Student: The target is the anaerobic ribonucleoside-triphosphate reductase-activating protein from Exiguobacterium: MMRVLSVLDESVVDGPGVRTVIFTAGCPHRCPGCHNPESWNPRGGEEVTVESLLERVEASGWDGVTVSGGEPFLQPRELSRLVRGCKALGKNVWVYTGYTLEALEQLEDEQVKDVLDNADVLVDGKFVETLLDRSLRFRGSSNQRIIFLNKV

The starting nanobody, numbered sequentially along its chain, is: QVQLVESGGGLVQAGGSLRLSCAASGFTASRLIMGWYRQAPGKQRELVAAIFSNGLTFYGDSVKGRFTISRGNAKNTVYLQMNSLSVEDTAVYYCARAIRVIVGDEPILEPSYWGQGTQVTVSS

Predicted structure:
């Protein structure tokens, strides 16, 4: 079961092209100026099966899936299953996180490693209000990075 | 824990050759972009060579044709073969793990872990 705030069946702002976006519930970061403080509540949203999310991804038919929301890595087992399922459906997978890649690697968590080994792109870093830059594509502040995980 | 340990540096005469090694632990080097950077006294650190997960290589203009980067995947090691060395190649050489990120609209290589460095000194 994965706790999810919402699913957008199509979005053009959360990665390249048109994508299905899954917003996970719960966020430990509590960034000042956060545009979605409702996501901080670990009991927010609804519990859904990863299978039902995959059925929805398949039904919408877009080439890409973005996992965002609060902090997807709070649910690493479910995230790993979701990412693997999306890849099995042939999707390009983006994951947003308030952690840095380096911080995720330091956790030495097998499910976190599995996500990093299977996702296509990680957008890492907390939103930092003093570094806000509205000209950035797919990011809110200049400290955030778009990282290509599995490709040259 | 990710660690990168360079070896093989030293003193060499101009025209000579040297082979640097970088032992990586804590991740599989063959899945990541690995590179060699160098810093001469008073200069900024510059990319010398990179090897991508698919085997594609990149070289800085000043070393192209003289240096070769390669990977020993079973040993989790990356090598830099340096031939036809000149005094201009004198520097501290660093092994790095790089990631491909977008800055503005351009993809770049960003080093994310560094080794301690190994000194290469080329005498005339």
């Amino acid at each position: 079961m994965m706790r999810v705030l919402s699913v957008l069946d199509e979005s053009v702002v959360d990665g390249p092209g048109v994508r299905t976006v899954i917003f996970t519930a719960g966020c430990p970061h509590r960034c000042p100026g956060c545009h979605n403080p409702e996501s901080w509540n670990p009991r927010g949203g609804e519990e859904v099966t990863v299978e039902s999310l995959l059925e929805r991804v398949e039904a919408s038919g877009w080439d890409g899936v973005t996992v965002s929301g609060g902090e997807p890595f709070l649910q690493p087992r479910e995230l790993s299953r979701l990412v693997r399922g999306c890849k099995a459906l042939g999707k390009n997978v983006w994951v947003y996180t308030g952690y840095t890649l380096e911080a995720l690697e330091q956790l030495e968590d097998e499910q976190v490693k599995d996500v990093l080994d299977n996702a296509d792109v990680l957008v890492d870093g907390k939103f930092v209000e003093t570094l806000l830059d509205r000209s950035l594509r797919f990011r809110g502040s200049s400290n955030q990075r778009i990282i290509f995980l599995n490709k040259v | 824990q990710v660690q990168l340990v360079e070896s093989g540096g030293g003193l060499v005469q101009a025209g000579g050759s040297l082979r640097l090694s970088c032992a990586a632990s804590g991740f599989t080097a063959s899945r990541l972009i690995m590179g060699w950077y160098r810093q001469a006294p008073g200069k900024q650190r510059e990319l010398v060579a990179a090897i991508f997960s698919n085997g594609l290589t990149f070289y800085g203009d000043s070393v192209k044709g003289r240096f070769t980067i390669s990977r020993g995947n079973a040993k989790n090691t990356v090598y830099l073969q340096m031939n036809s060395l000149s005094v201009e190649d004198t520097a501290v050489y660093y092994c790095a793990r790089a990631i491909r990120v977008i800055v503005g609209d351009e993809p770049i290589l960003e080093p994310s872990y560094w080794g301690q460095g190994t000194q290469v000194t080329v005498s005339s």

Tutor: All structures and shifts in binding here are computed predictions, unconfirmed by measurement.

Student: True or false: V101I+P107E+E110D and the starting design bind about equally.

Tutor: True, as modelled. Neither settles into a reliable position on the target, so contacts explain nothing here. The starting design remains our baseline.

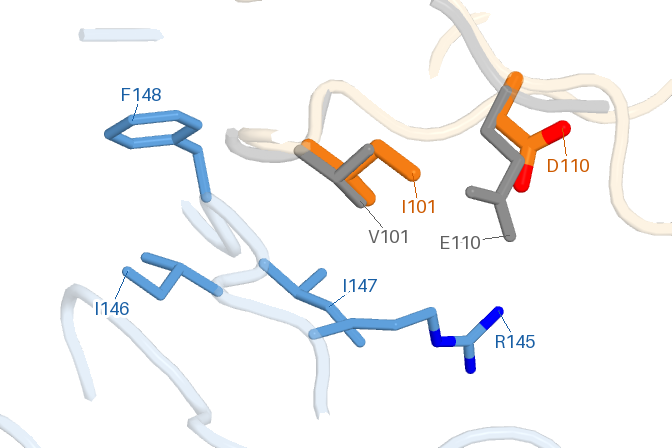
V101I and E110D are shown with target Arg145 to Phe148, with old side chains gray, new ones orange and target residues blue. The close-ups each come from a single predicted structure, whose polar contacts are dashed; some don't hold up in repeat predictions, and the text doesn't count them.

Student: How does I99L+P107L bind compared with the baseline?

Tutor: More tightly, by prediction, and it becomes the baseline. The binder now has a credible placement: in its CDR3 loop, Leu99 rests against target Leu101 and Ile147, while Leu107 grazes target Phe148. Leucine plausibly suits these greasy surfaces, though neither change is tested alone.

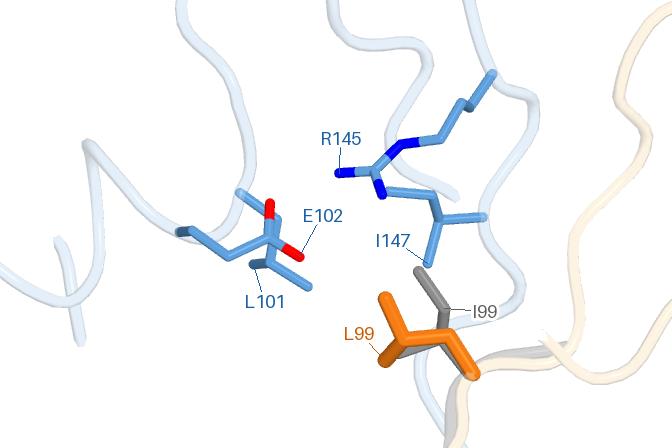
I99L is shown with target Leu101, Glu102, Arg145 and Ile147.

Student: Would A29S+N54S+D105N hurt binding?

Tutor: No, it is predicted to help, and all three carry forward. In CDR2, Asn54 leans on target Val152, whereas Ser54 hydrogen-bonds to its backbone, perhaps a better fit for a short hydroxyl side chain. Binder position 29 stays unengaged, and Asn105 newly brushes target Ser135, Arg137 and Arg139. Binder Arg31 also gains hydrogen bonds to the target backbone at Ala119 and Leu149.

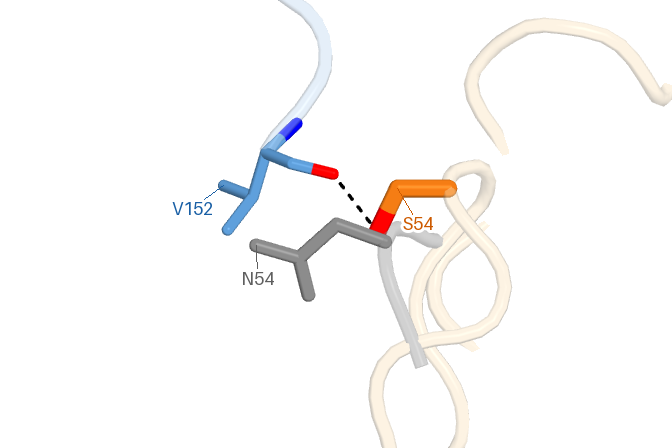
N54S is shown with target Val152.

Student: Which binds more tightly, R100L+L103V's counterpart R100L+V103L or the baseline?

Tutor: R100L+V103L, in the prediction, so it takes over. Like the arginine, Leu100 pairs backbones with target Phe148 and lies against Phe148 and Val152, nonpolar neighbours that may prefer leucine. Position 103 extends its light contact from target Arg139 to the stretch from Ser142 to Arg145. Binder Ile33 and Ser53 also engage target Val152.

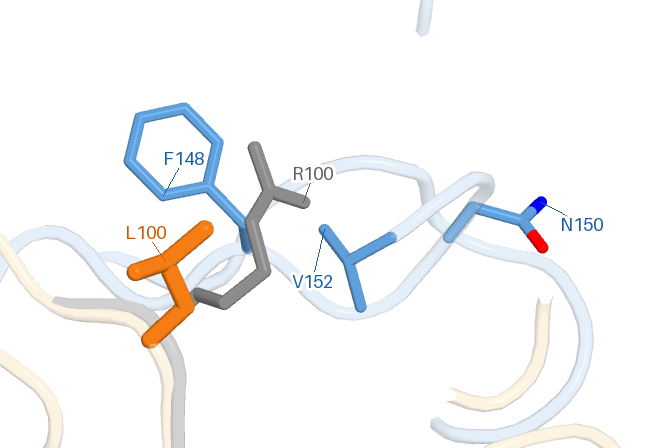
R100L is shown with target Phe148, Asn150 and Val152.

Student: True or false: L32N+F58E binds about as well as the baseline.

Tutor: False; it is computed to bind better, and both changes stay. Neither position, in CDR1 and CDR2 respectively, holds a lasting target contact before or after, so the contacts leave this gain unexplained.

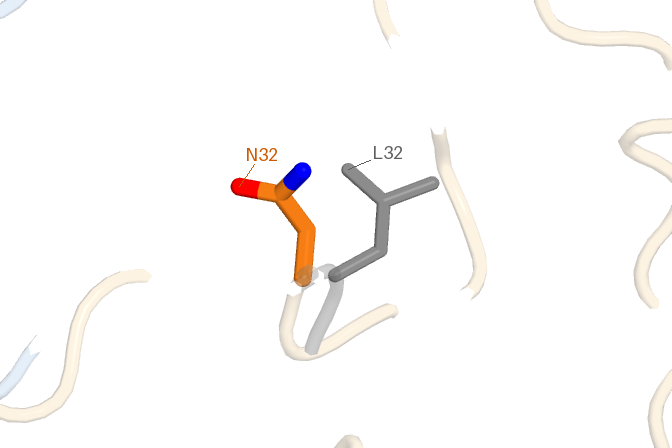
L32N is shown, with no target residue near enough to draw.

Student: Describe how F52L+S54N+L103V compares with the baseline.

Tutor: Its predicted binding is far weaker, so the baseline stands. Binder Phe52 lies against target Val152, but Leu52 loses that contact, and Asn54 merely skims Val152 where serine makes hydrogen bonds. Binder Ile33 and Ser53 let go of it too. Val103 keeps only some of leucine's light contacts. A loosened grip on Val152 is a likely cause.

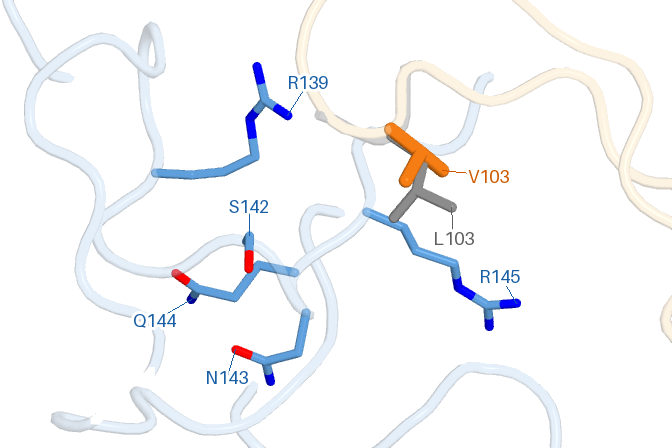
L103V is shown with target Arg139 and Ser142 to Arg145.

Student: Would L103V+E106R weaken binding?

Tutor: Yes, it is predicted to, and it is set aside. Val103 presses on target Arg145, replacing leucine's wider, lighter contact with that residue and the adjoining loop. Binder position 106 reverses charge but has no stable contact either way. Either change could be responsible.

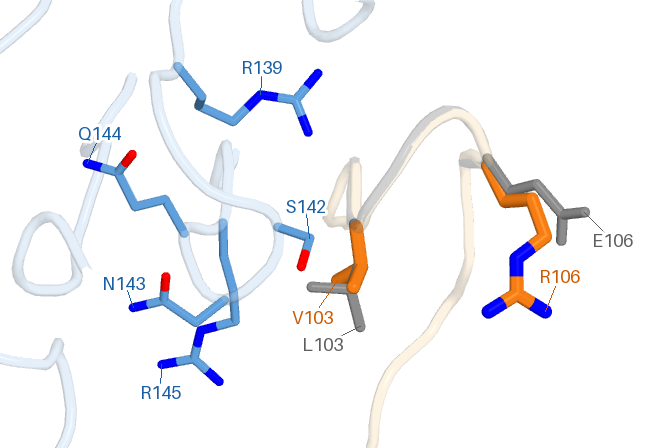
L103V and E106R are shown with target Arg139 and Ser142 to Arg145.

Student: Between M34L+L56G+E110N and the baseline, which binds more tightly?

Tutor: The mutant, by a large predicted margin, making it the new baseline. In CDR3, Asn110 hydrogen-bonds to target Arg145 in place of glutamate's salt bridge. Binder positions 34 and 56 stay off the target. In CDR1, Ser29 gains a hydrogen bond to target Asp117, and Arg31 a salt bridge to target Glu105. The benefit may therefore come from how the loops settle together.

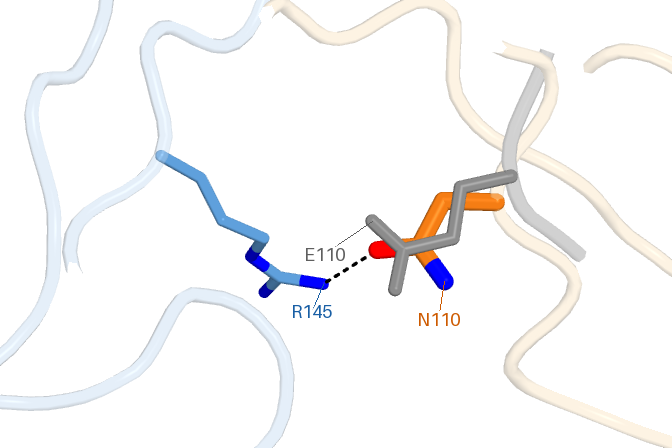
E110N is shown with target Arg145.

Student: True or false: R31H+G104D and the baseline bind about equally.

Tutor: False; modelled binding is far worse, and we keep the baseline. Binder Arg31 forms salt bridges with target Glu105 and Asp117 and hydrogen-bonds to the backbone of Leu116. Histidine, shorter and mostly neutral, only grazes target Leu149, Asn150 and Val152. In CDR3, Asp104 loses glycine's backbone hydrogen bond to target Arg139 and sits near target Asp133, where like charges probably repel.

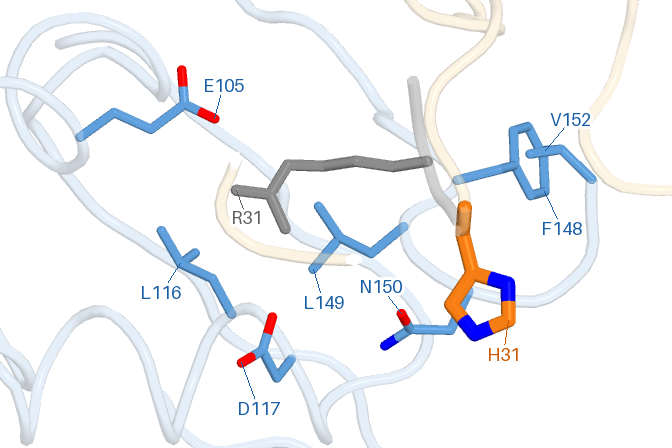
R31H is shown with target residues including Glu105, Leu116, Asp117 and Leu149.

Student: How does L99M+N110D+S112K bind relative to the baseline?

Tutor: Far more weakly, the prediction says, so it is dropped. In the baseline, Leu99 meets target Leu101 and Ile147, Asn110 bonds to target Arg145, and Ser112 to target Glu102. The mutant has no dependable placement, so its contacts cannot explain the loss. Putting opposite charges near Arg145 and Glu102 evidently guarantees nothing.

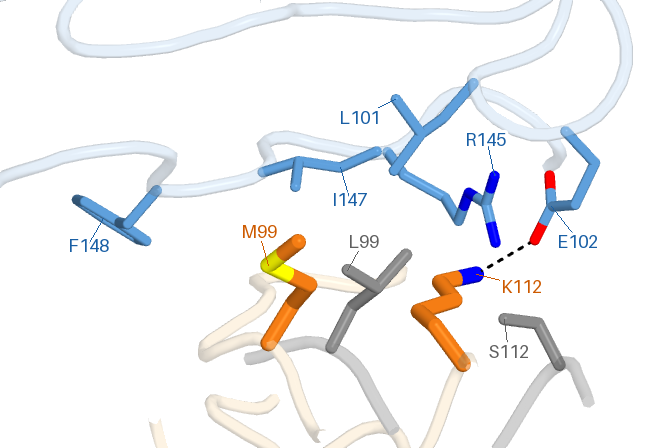
L99M and S112K are shown with target residues including Leu101, Glu102 and Ile147.

Student: Would F52L+S54P+G104D hurt the binder's hold?

Tutor: Yes, it is expected to hurt badly, and none carries forward. Binder positions 52 and 54 both lose target Val152; leucine lacks the broad aromatic ring, and proline has neither serine's hydroxyl nor a backbone NH. Asp104 again trades the bond to target Arg139 for a place near the negative Asp133.

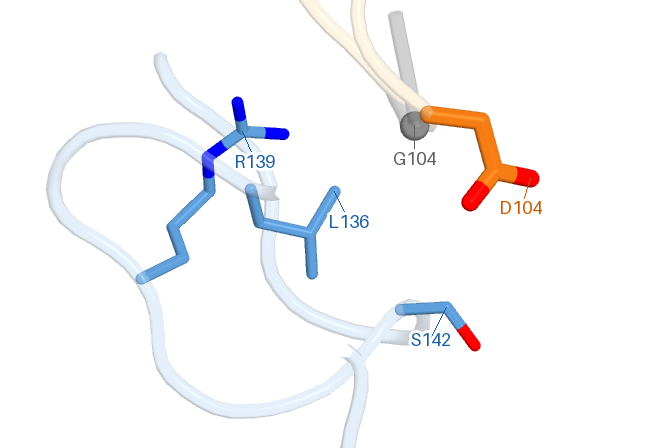
G104D is shown with target Leu136, Arg139 and Ser142.

Student: Compare L34M+S54N with the baseline: which binds more tightly?

Tutor: The baseline, by far in the prediction, so it stays. Asn54 keeps only a faint touch on target Val152, losing serine's hydrogen bonds, while binder position 34 has no lasting target contact either way. Binder Ser29, Arg31 and Ser112 lose polar links too. This fits a preference for serine at 54, though an indirect effect of Met34 remains possible.

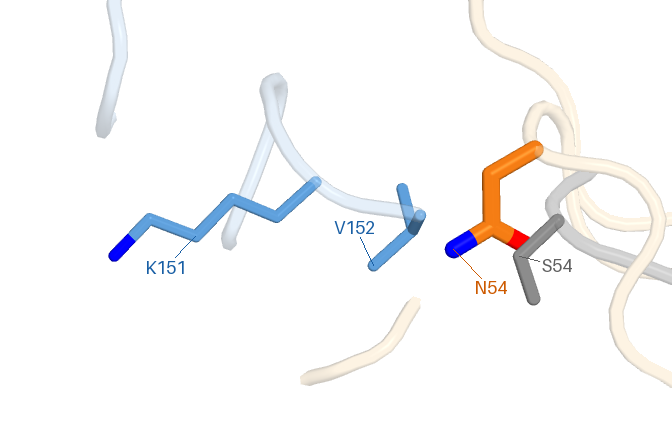
S54N is shown with target Lys151 and Val152.

Student: True or false: R31V+L100V binds much like the baseline.

Tutor: False; it is predicted to bind far worse and is discarded. Val31 loses all of arginine's contacts, including the salt bridges to target Glu105 and Asp117. Val100 still pairs with and lies against target Phe148 but no longer reaches Val152. Lost charge and lost reach may both matter.

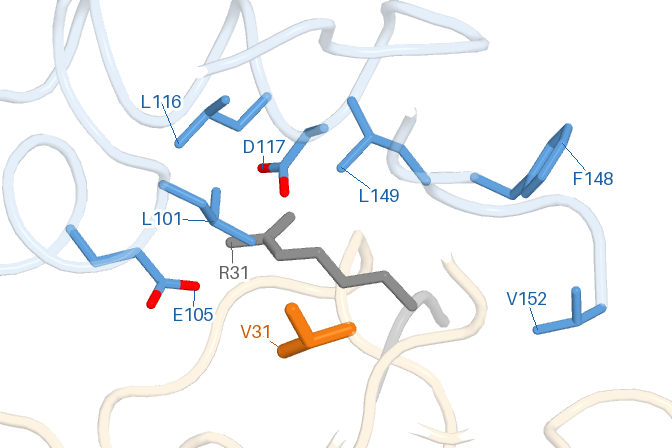
R31V is shown with target residues including Glu105, Leu116, Asp117 and Leu149.

Student: Describe how I102S+G104W binds next to the baseline.

Tutor: Far more weakly, as computed, leaving the baseline unchanged. Binder Ile102 pairs backbones with target Ile146 and nestles against Ile146 and Phe148, while Gly104 bonds to target Arg139. Serine offers little greasy surface and tryptophan may crowd the loop, but that is inference, since the mutant cannot be placed reliably.

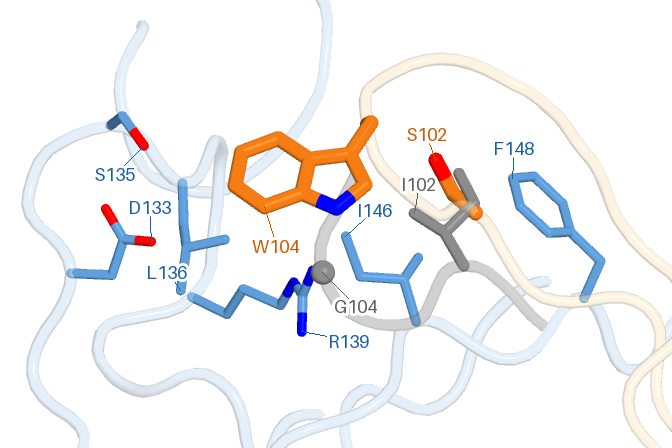
I102S and G104W are shown with target residues including Arg139, Ile146 and Phe148.

Student: Would L99Y+N110E harm binding?

Tutor: Yes, the predicted harm is large, so neither is kept. Tyr99 retains leucine's contacts with target Leu101 and Ile147 and adds a hydrogen bond to Glu105. Glu110 turns the hydrogen bond with target Arg145 into a salt bridge. Yet binder Arg31 loses target Glu105, Leu107 loses target Phe148, and Ser112 loses target Glu102. The local gains seem to cost more elsewhere.

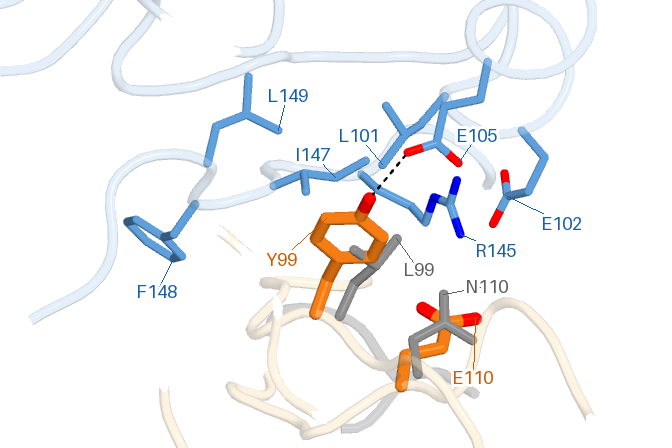
L99Y and N110E are shown with target residues including Leu101, Glu105, Arg145 and Ile147.

Student: Which design is best overall?

Tutor: The baseline reached with M34L+L56G+E110N, which is predicted to bind far better than the start, with a confidently modelled interface. It carries A29S+L32N+M34L+N54S+L56G+F58E+I99L+R100L+V103L+D105N+P107L+E110N.

Its sequence is: QVQLVESGGGLVQAGGSLRLSCAASGFTSSRNILGWYRQAPGKQRELVAAIFSSGGTEYGDSVKGRFTISRGNAKNTVYLQMNSLSVEDTAVYYCARALLVILGNELILNPSYWGQGTQVTVSS

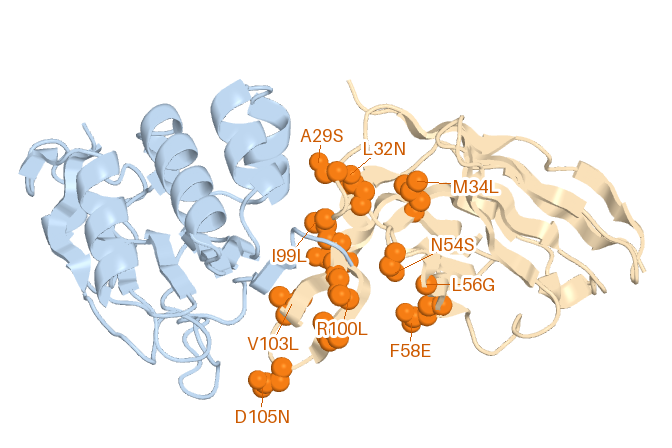
The final complex is shown with the target pale blue, the binder pale orange and side chains that differ from the start as orange spheres.

Student: What does this target want from a binder?

Tutor: The predictions favor a nonpolar CDR3 running along the target strand from Ile146 to Phe148. Binder Leu100 and Ile102 pair backbones with it, while Leu99, Val101 and Leu107 cover its side chains. They also favor enclosing target Val152 with binder Ile33, aromatic Phe52 and small, hydrogen-bonding Ser54, and a long, positive Arg31 reaching target Glu105 and Asp117.

Around these, binder Arg97 also pairs with target Glu105, and small neutral residues supply hydrogen bonds: Ser29, Gly104, Asn110 and Ser112 to target Asp117, Arg139, Arg145 and Glu102, respectively.

The predictions disfavor shortening binder residues 31, 100 or 103, losing the ring at 52, asparagine or proline at 54, a polar 102, acid or bulk at 104, and larger residues at 99 combined with acid at 110. Because the changes come in groups, each preference for a single position remains an inference.